# Antibody Fv substitutions against a cupin type-2 domain-containing protein

Target, a cupin type-2 domain-containing protein from Pseudomonadota: MKLAAGGKIPPHTHPDERVTTVLSGTLFVGFGATFDETGMVSIPTGAVYVAPAQTPHYVWAKDGAVSYQEMGIGPTGTSFIPAKSPP

Starting Fv, numbered sequentially along each chain: VH: EVKLEESGGGLVQPGGSMKLSCAASGFTFEEYPFDWVRQSPEKGLEWVAEIQPESDGGAIHYAESVKGRFTVSRDDSKSSVYLQMNSLRAEDTGIYYCSGLTLQYWGQGTLVTVSA VL: QVVLTQSPGIMSASPGEKVTITCSASSSVNDFYWFQQKPGTSPKLWIYSNSDLMSGVPARFRGSGSGTSYSLTISRMEAEDAATYYCQQHFVPPYTFGGGTKLEIK

Folding the sequences together gives this model.
Amino acid sequence: MKLAAGGKIPPHTHPDERVTTVLSGTLFVGFGATFDETGMVSIPTGAVYVAPAQTPHYVWAKDGAVSYQEMGIGPTGTSFIPAKSPP
Amino acid sequence: EVKLEESGGGLVQPGGSMKLSCAASGFTFEEYPFDWVRQSPEKGLEWVAEIQPESDGGAIHYAESVKGRFTVSRDDSKSSVYLQMNSLRAEDTGIYYCSGLTLQYWGQGTLVTVSA
Amino acid sequence: QVVLTQSPGIMSASPGEKVTITCSASSSVNDFYWFQQKPGTSPKLWIYSNSDLMSGVPARFRGSGSGTSYSLTISRMEAEDAATYYCQQHFVPPYTFGGGTKLEIK
Repeated sequence: MKLAAGGKIPPHTHPDERVTTVLSGTLFVGFGATFDETGMVSIPTGAVYVAPAQTPHYVWAKDGAVSYQEMGIGPTGTSFIPAKSPP
Repeated sequence: EVKLEESGGGLVQPGGSMKLSCAASGFTFEEYPFDWVRQSPEKGLEWVAEIQPESDGGAIHYAESVKGRFTVSRDDSKSSVYLQMNSLRAEDTGIYYCSGLTLQYWGQGTLVTVSA
Repeated sequence: QVVLTQSPGIMSASPGEKVTITCSASSSVNDFYWFQQKPGTSPKLWIYSNSDLMSGVPARFRGSGSGTSYSLTISRMEAEDAATYYCQQHFVPPYTFGGGTKLEIK
């Protein structure tokens, strides 16, 4: 999976736990139903983060393009959380 | 404002093919999933297909009733979603909606009639 | 796939009455949506994540439930609430809908 420089994935959930390994670049991760650029955690190349089942989270390729691998047991899906304002 | 507009519906004979289009505007198209949902008086709302953004793995899922016959695709450069429908049957008749951002936004629908 | 059984298929309520629409799932799900649709218009997402109201939805609406049993409740019926309501599980694909409930005002 790849995220272009400056790319964002808005708040979303999965029914299963997802384990993400960063393969190149640095992925910024936040937890919550509202995208908040402040306080996001940097996940560097070779590091891992976990999004628990049904836990809202969002990501950002703040410092350039990122490639990563997501893994889960399944069954899986993705649900994006409505924003308070339209994008 | 967010806008979704379906096109390409019409009358088609059983066994025929048809391609529906959905033009989207008012948001960053490549970041969001899209769905096709159809509606008939007989079955009500029926979820048809989902296409996820490439940034979230690009997963595609279909309802069992259309798997193998329908193909959903997207072209991020044109902010458009497509539904290629092959081997059409009478039970595929209905209004086809394009929906985006996990069913938060809906177009007005395009009518597909499959009749001899 | 998860089959949703929505009940009742049709009902009427007087202004001010409490309305309850139910939806049961053939297997446990943990992400549930409700839609409102009026004649001649597209469906509108009304409730998401089991109980969260979309912006602009009146506070008299409530979503509740877990597992295999979900409900939409209107605490006091208003004439504008007359519509068809659909439930949907949005937990695992295919994201199936219930058969709908036509709610009429008396």

Every structure and every effect on binding described here is a computational prediction, not a measurement.

## Step 1: VH Ser55Thr / VL Asp31Gln / VL His90Trp

VH Ser55, in CDR-H2, rests against target Ile9 and makes a backbone hydrogen bond to target Tyr68. VL Asp31 and His90 both hydrogen bond to target Ser79. Replacing all three decreases predicted affinity, and the starting Fv remains the working design. The variant cannot be placed reliably on the target. Disturbing the polar partners of Ser79 is a plausible cause, but the substitutions cannot be judged separately.

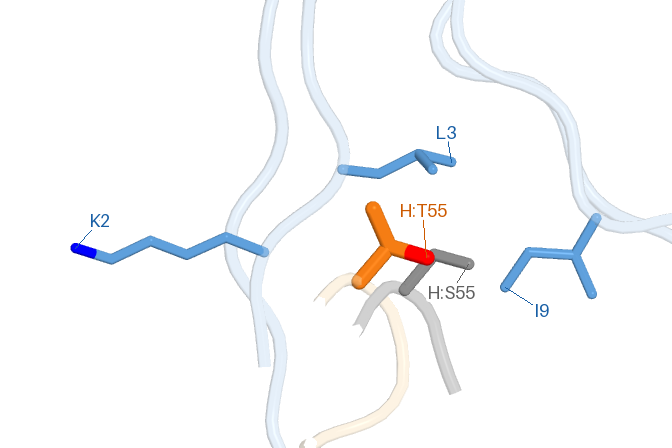
VH Ser55Thr, overlaid on the earlier pose near target Lys2, Leu3 and Ile9, with the old side chain gray, the new one orange and target residues blue. The close-ups each come from a single predicted structure, whose polar contacts are dashed; the description keeps to bonds found in a majority of the models.

## Step 2: VH Gly26Met/Glu31Gln/Thr102Met

In CDR-H1, Gly26 has no lasting target contact and Glu31 only grazes target Lys8, Pro10 and Phe80. Thr102, in CDR-H3, sits against target Ser79 and Phe80 and hydrogen bonds to the Phe80 backbone. The combination is computed to be unfavorable and is dropped. No dependable binding geometry emerges. Thr102 has the most contact to lose, which makes it a suspect without proving it responsible.

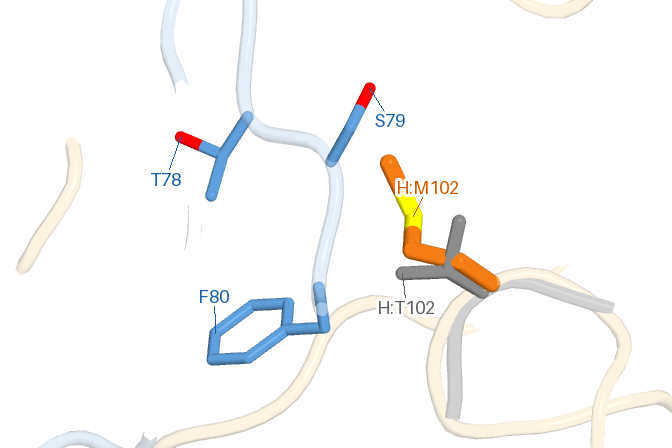
VH Thr102Met beside target Thr78, Ser79 and Phe80.

## Step 3: VL Tyr48Gly

Framework residue VL Tyr48 lies against target Pro82. With glycine here, predicted affinity decreases, so the tyrosine stays. The position of the Fv becomes uncertain. Aromatic rings make good surfaces for proline, and glycine probably leaves Pro82 without that support.

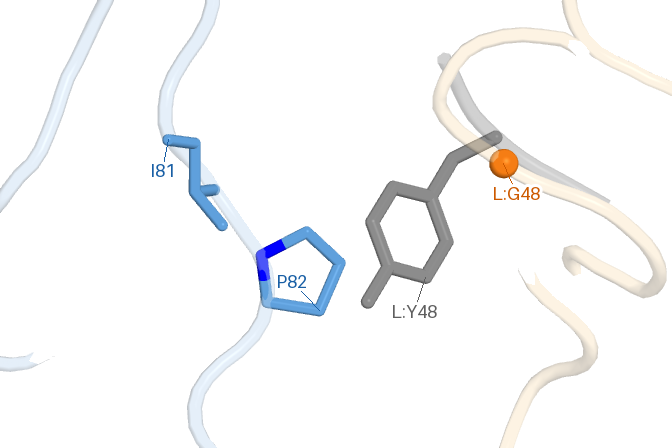
VL Tyr48Gly, overlaid on the earlier pose near target Ile81 and Pro82.

## Step 4: VH Asp56Phe

Asp56, in CDR-H2, hydrogen bonds to target Thr78 and lies near the like-charged target Glu70. Phenylalanine brings a large increase in predicted affinity, and this variant becomes the working design.

The ring nestles among target Ile9, His12, His14, Thr78 and Phe80. Nearby, VH Glu54 and Ser55 gain backbone-to-backbone hydrogen bonds with target Lys2, and Glu54 also packs against it. VH Phe27 and Leu101 lose touch with target Pro87. The gain likely comes from filling a pocket lined by aliphatic and aromatic groups while removing a charge repulsion, which together outweigh the lost Thr78 hydrogen bond.

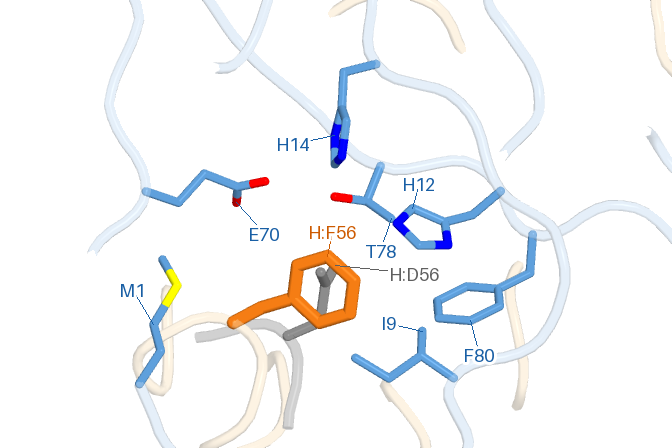
VH Asp56Phe among target Met1, Ile9, His12, His14, Glu70, Thr78 and Phe80.

## Step 5: VH Thr102Lys

VH Thr102, which contacts target Ser79 and Phe80 and bonds to the Phe80 backbone, now changes alone. Lysine is computed to be strongly unfavorable and is not kept. The model finds no convincing arrangement for the complex. This closely fitted site seems to suit a short polar side chain better than a long one, a reading that also fits the methionine in step 2.

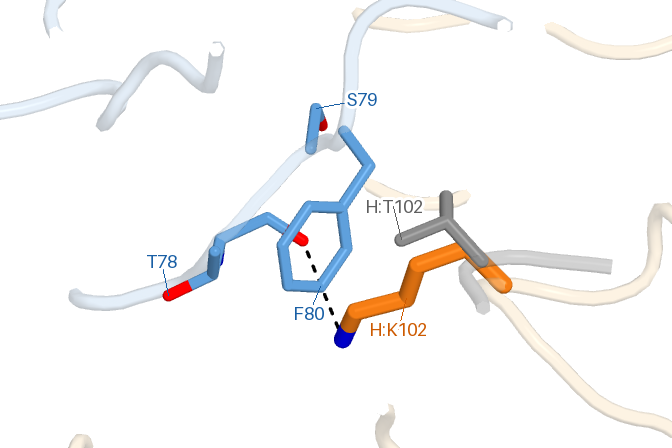
VH Thr102Lys beside target Thr78, Ser79 and Phe80.

## Step 6: VH Ser55Asn

In the working design, VH Ser55 makes backbone hydrogen bonds to target Lys2 and Tyr68 and touches target Ile9. Predicted affinity decreases sharply with asparagine, and serine is retained. Asn55 only brushes target Met1, Lys2 and Tyr68, and neighboring VH Glu54 loses its hold on Lys2. The larger side chain probably keeps the loop from approaching closely enough for the backbones to pair.

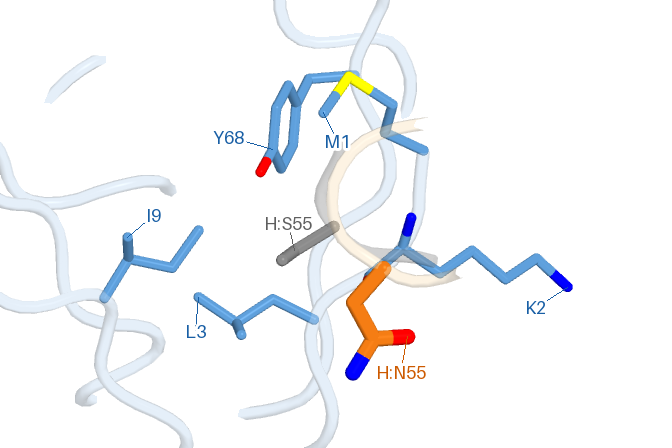
VH Ser55Asn near target Met1, Lys2, Leu3, Ile9 and Tyr68.

## Step 7: VL His90Asn

His90, in CDR-L3, packs against target Ser79 and hydrogen bonds to it through both backbone and side chain. Asparagine causes a large decrease in predicted affinity, leaving the working design unchanged. The variant has no well-defined pose. Although an amide can form hydrogen bonds, it may lack the reach and flat packing face of the imidazole.

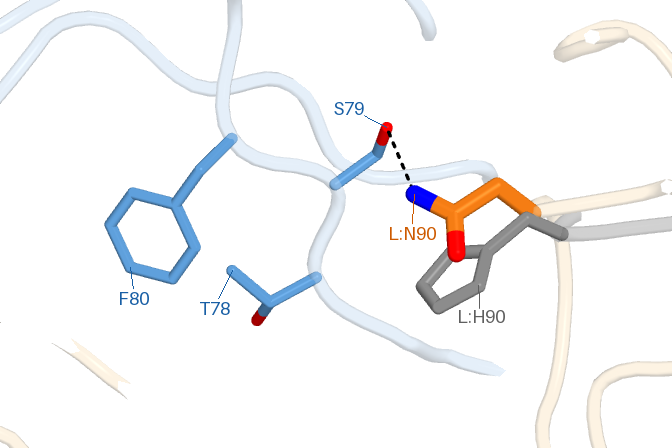
VL His90Asn beside target Thr78, Ser79 and Phe80.

## Step 8: VH Glu31Leu/Gln52Asn/Ser55Ala

VH Glu31 skims target Gly7 and Lys8, and VH Gln52 skims target Thr78 and Phe80. Ser55 still engages target Lys2, Ile9 and Tyr68. Together these substitutions increase predicted affinity, and all three are carried forward.

Leu31 now packs against target Ile9, while Asn52 makes no persistent contact. Ala55 preserves the backbone hydrogen bonds and the Ile9 contact, so the serine hydroxyl appears dispensable. Extra hydrophobic cover for Ile9 could explain the gain, though no substitution is tested alone.

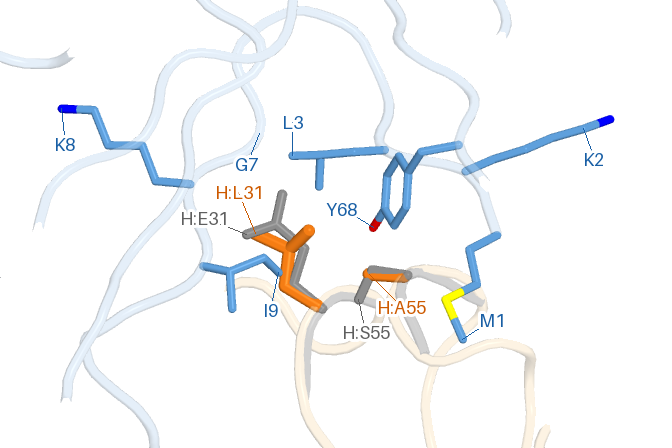
VH Ser55Ala and Glu31Leu near target Met1, Lys2, Leu3, Gly7, Lys8, Ile9 and Tyr68.

## Step 9: VL Tyr95Arg

Tyr95, in CDR-L3, hydrogen bonds to the backbone of target Thr78. Arginine is computed to be highly unfavorable and is discarded. The Fv no longer docks with any certainty. Arginine can also donate hydrogen bonds, but a flexible, charged side chain is probably a poor replacement for a rigid ring that holds its hydroxyl in place.

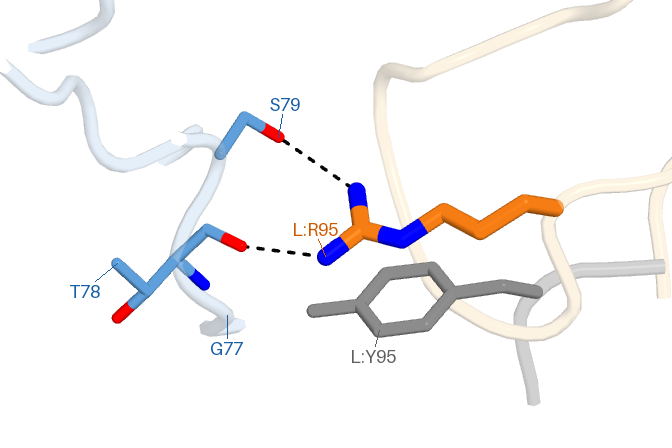
VL Tyr95Arg near target Gly77, Thr78 and Ser79.

## Step 10: VL Phe91Tyr

Phe91, also in CDR-L3, leans on target Pro15 and Gln54. Predicted affinity is essentially unchanged with tyrosine, and the working design keeps phenylalanine. Tyr91 contacts the same residues, suggesting that the ring does the work and the hydroxyl is merely tolerated.

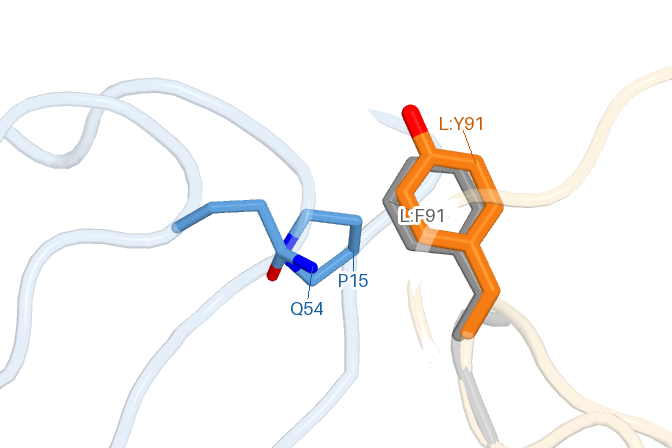
VL Phe91Tyr beside target Pro15 and Gln54.

## Step 11: VL Tyr48Leu

Here VL Tyr48, the partner of target Pro82, gives way to an aliphatic residue. Predicted affinity decreases steeply, so tyrosine stays again. As with glycine, the pose is unresolved. Hydrophobicity alone appears insufficient, and Pro82 probably needs the broad face of a ring.

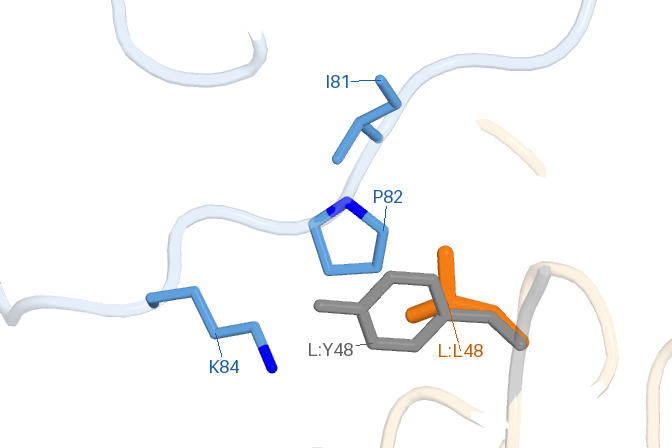
VL Tyr48Leu, overlaid on the earlier pose near target Ile81, Pro82 and Lys84.

## Step 12: VH Tyr32Val/Ala55Tyr / VL Tyr48Glu

VH Tyr32 contacts target Pro10, and VL Tyr48 contacts target Pro82. VH Ala55 lies close against target Lys2, Ile9 and Tyr68. The set is computed to be very unfavorable, and none of it is kept. No trustworthy complex is obtained. Two prolines lose their aromatic partners while bulk enters a position that seems to require little, so any of the changes could be responsible.

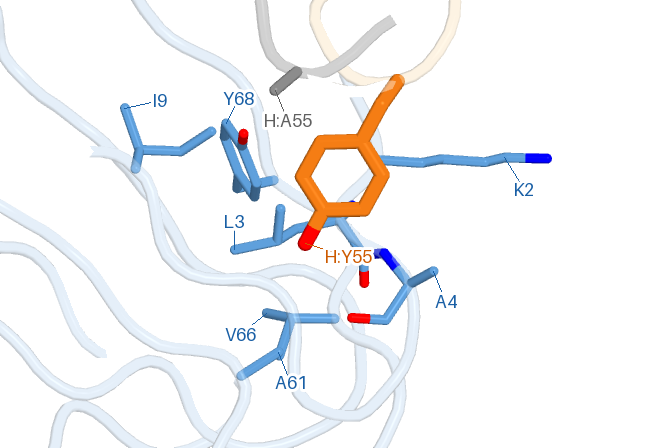
VH Ala55Tyr, overlaid on the earlier pose near target Lys2, Leu3, Ala4, Ile9, Ala61, Val66 and Tyr68.

## Step 13: VL Val92Pro

Val92, in CDR-L3, touches target Pro15 and Pro75. A large decrease in predicted affinity follows, and valine is retained. The variant's placement is unclear. VL residues 93 and 94 are already prolines, and another may distort the loop that presents His90, Phe91 and Tyr95.

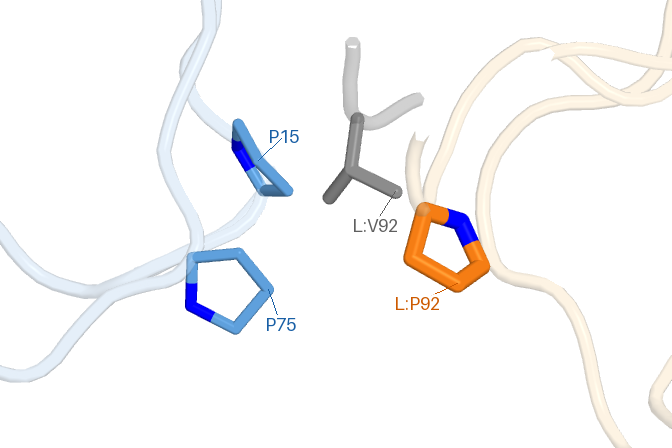
VL Val92Pro beside target Pro15 and Pro75.

## Step 14: VH Leu101Ile

Leu101, in CDR-H3, rests on target Phe80. Isoleucine is computed to be favorable and enters the working design. It contacts the same residue, so the contacts do not explain the gain. Its beta branch might fit the ring better or steady the loop.

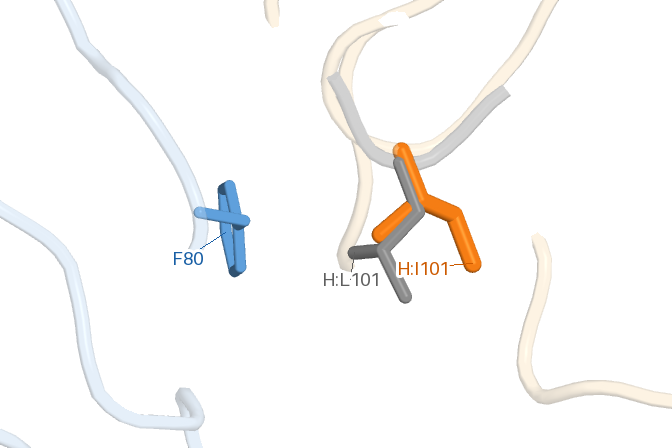
VH Leu101Ile beside target Phe80.

## Step 15: VH Tyr32Ile/Ile101Pro / VL Asn30Asp

VH Tyr32 packs against target Pro10 and Phe80, and VH Ile101 against Phe80. VL Asn30 touches target Gln54 and makes a backbone hydrogen bond to it. Predicted affinity decreases greatly, and the working design stands.

Pro101 still meets Phe80, and Asp30 still touches and hydrogen bonds to Gln54, but Ile32 loses steady contact with the target. VH Leu31 and Ala55 also come away from target Ile9, and VH Glu54 no longer packs against target Lys2. Loss of the Tyr32 ring may loosen this whole side of the interface, although the other substitutions could contribute.

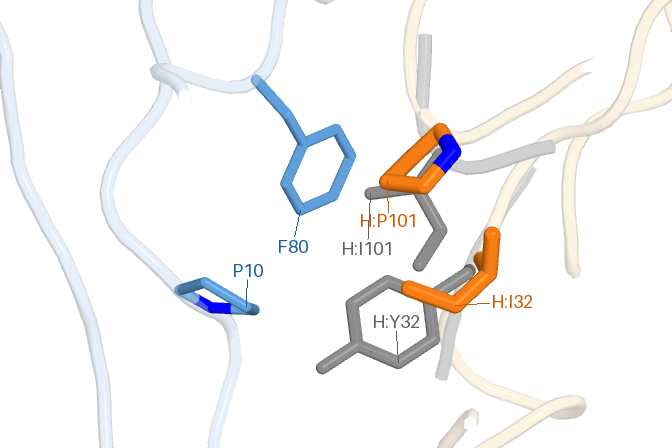
VH Tyr32Ile and Ile101Pro near target Pro10 and Phe80.

## Step 16: VL Phe32Ile

VL Phe32, in CDR-L1, has no sustained contact with the target. Predicted affinity increases with isoleucine, and the substitution is kept. Ile32 makes no steady contact either, though VH Leu31 gains one with target Lys8. The effect is presumably indirect, and the contacts leave its cause open.

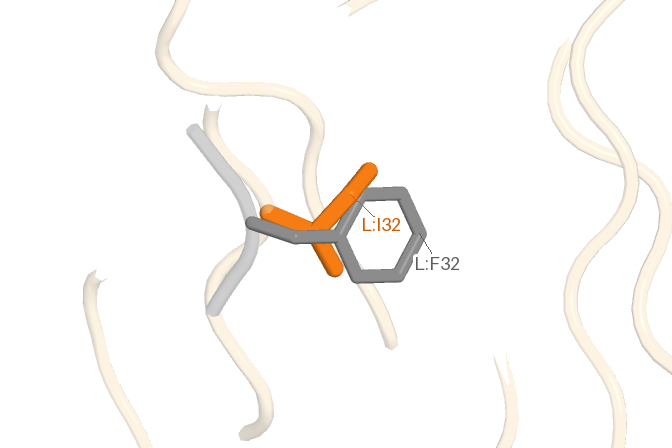
VL Phe32Ile, with no target residue close enough to be drawn.

## The resulting design

The best design is the one from step 16, carrying VH Glu31Leu/Gln52Asn/Ser55Ala/Asp56Phe/Leu101Ile and VL Phe32Ile. Its predicted affinity is far higher than that of the starting Fv, and its interface is modelled with confidence.

Sequence: VH: EVKLEESGGGLVQPGGSMKLSCAASGFTFELYPFDWVRQSPEKGLEWVAEINPEAFGGAIHYAESVKGRFTVSRDDSKSSVYLQMNSLRAEDTGIYYCSGITLQYWGQGTLVTVSA VL: QVVLTQSPGIMSASPGEKVTITCSASSSVNDIYWFQQKPGTSPKLWIYSNSDLMSGVPARFRGSGSGTSYSLTISRMEAEDAATYYCQQHFVPPYTFGGGTKLEIK

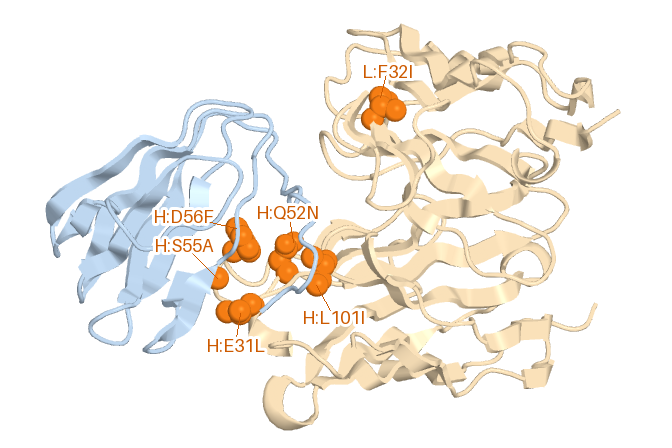
The whole final complex, with the target pale blue, the Fv pale orange and side chains that differ from the start as orange spheres.

## What the target wants from a binder

The predictions favor an aromatic residue at VH 56, filling the pocket formed by target Ile9, His12, His14, Thr78 and Phe80. An acid there, close to target Glu70, is best avoided. Next door, VH 55 should be small, alanine or serine, so that the CDR-H2 backbone can pair with target Lys2. Leucine at VH 31 is compatible with added packing on target Ile9, though its own contribution is not isolated.

The target loop from Thr78 to Pro82 favors precisely placed partners. VL Tyr95 bonds to the Thr78 backbone, VL Asp31 and His90 to Ser79, and VH Thr102 and Gln104 to the Phe80 backbone. Isoleucine is preferred to leucine at VH 101, against the Phe80 ring. Long, positively charged residues at VH 102 or VL 95 are computed to be costly, as is asparagine at VL 90.

Target prolines favor aromatic cover: VL Tyr48 on Pro82, phenylalanine or tyrosine at VL 91 on Pro15, and probably VH Tyr32 on Pro10. The predictions argue against removing the rings at VL 48 and VH 32 or replacing VL Val92 with proline, and they favor isoleucine over phenylalanine at VL 32, just outside the contact surface.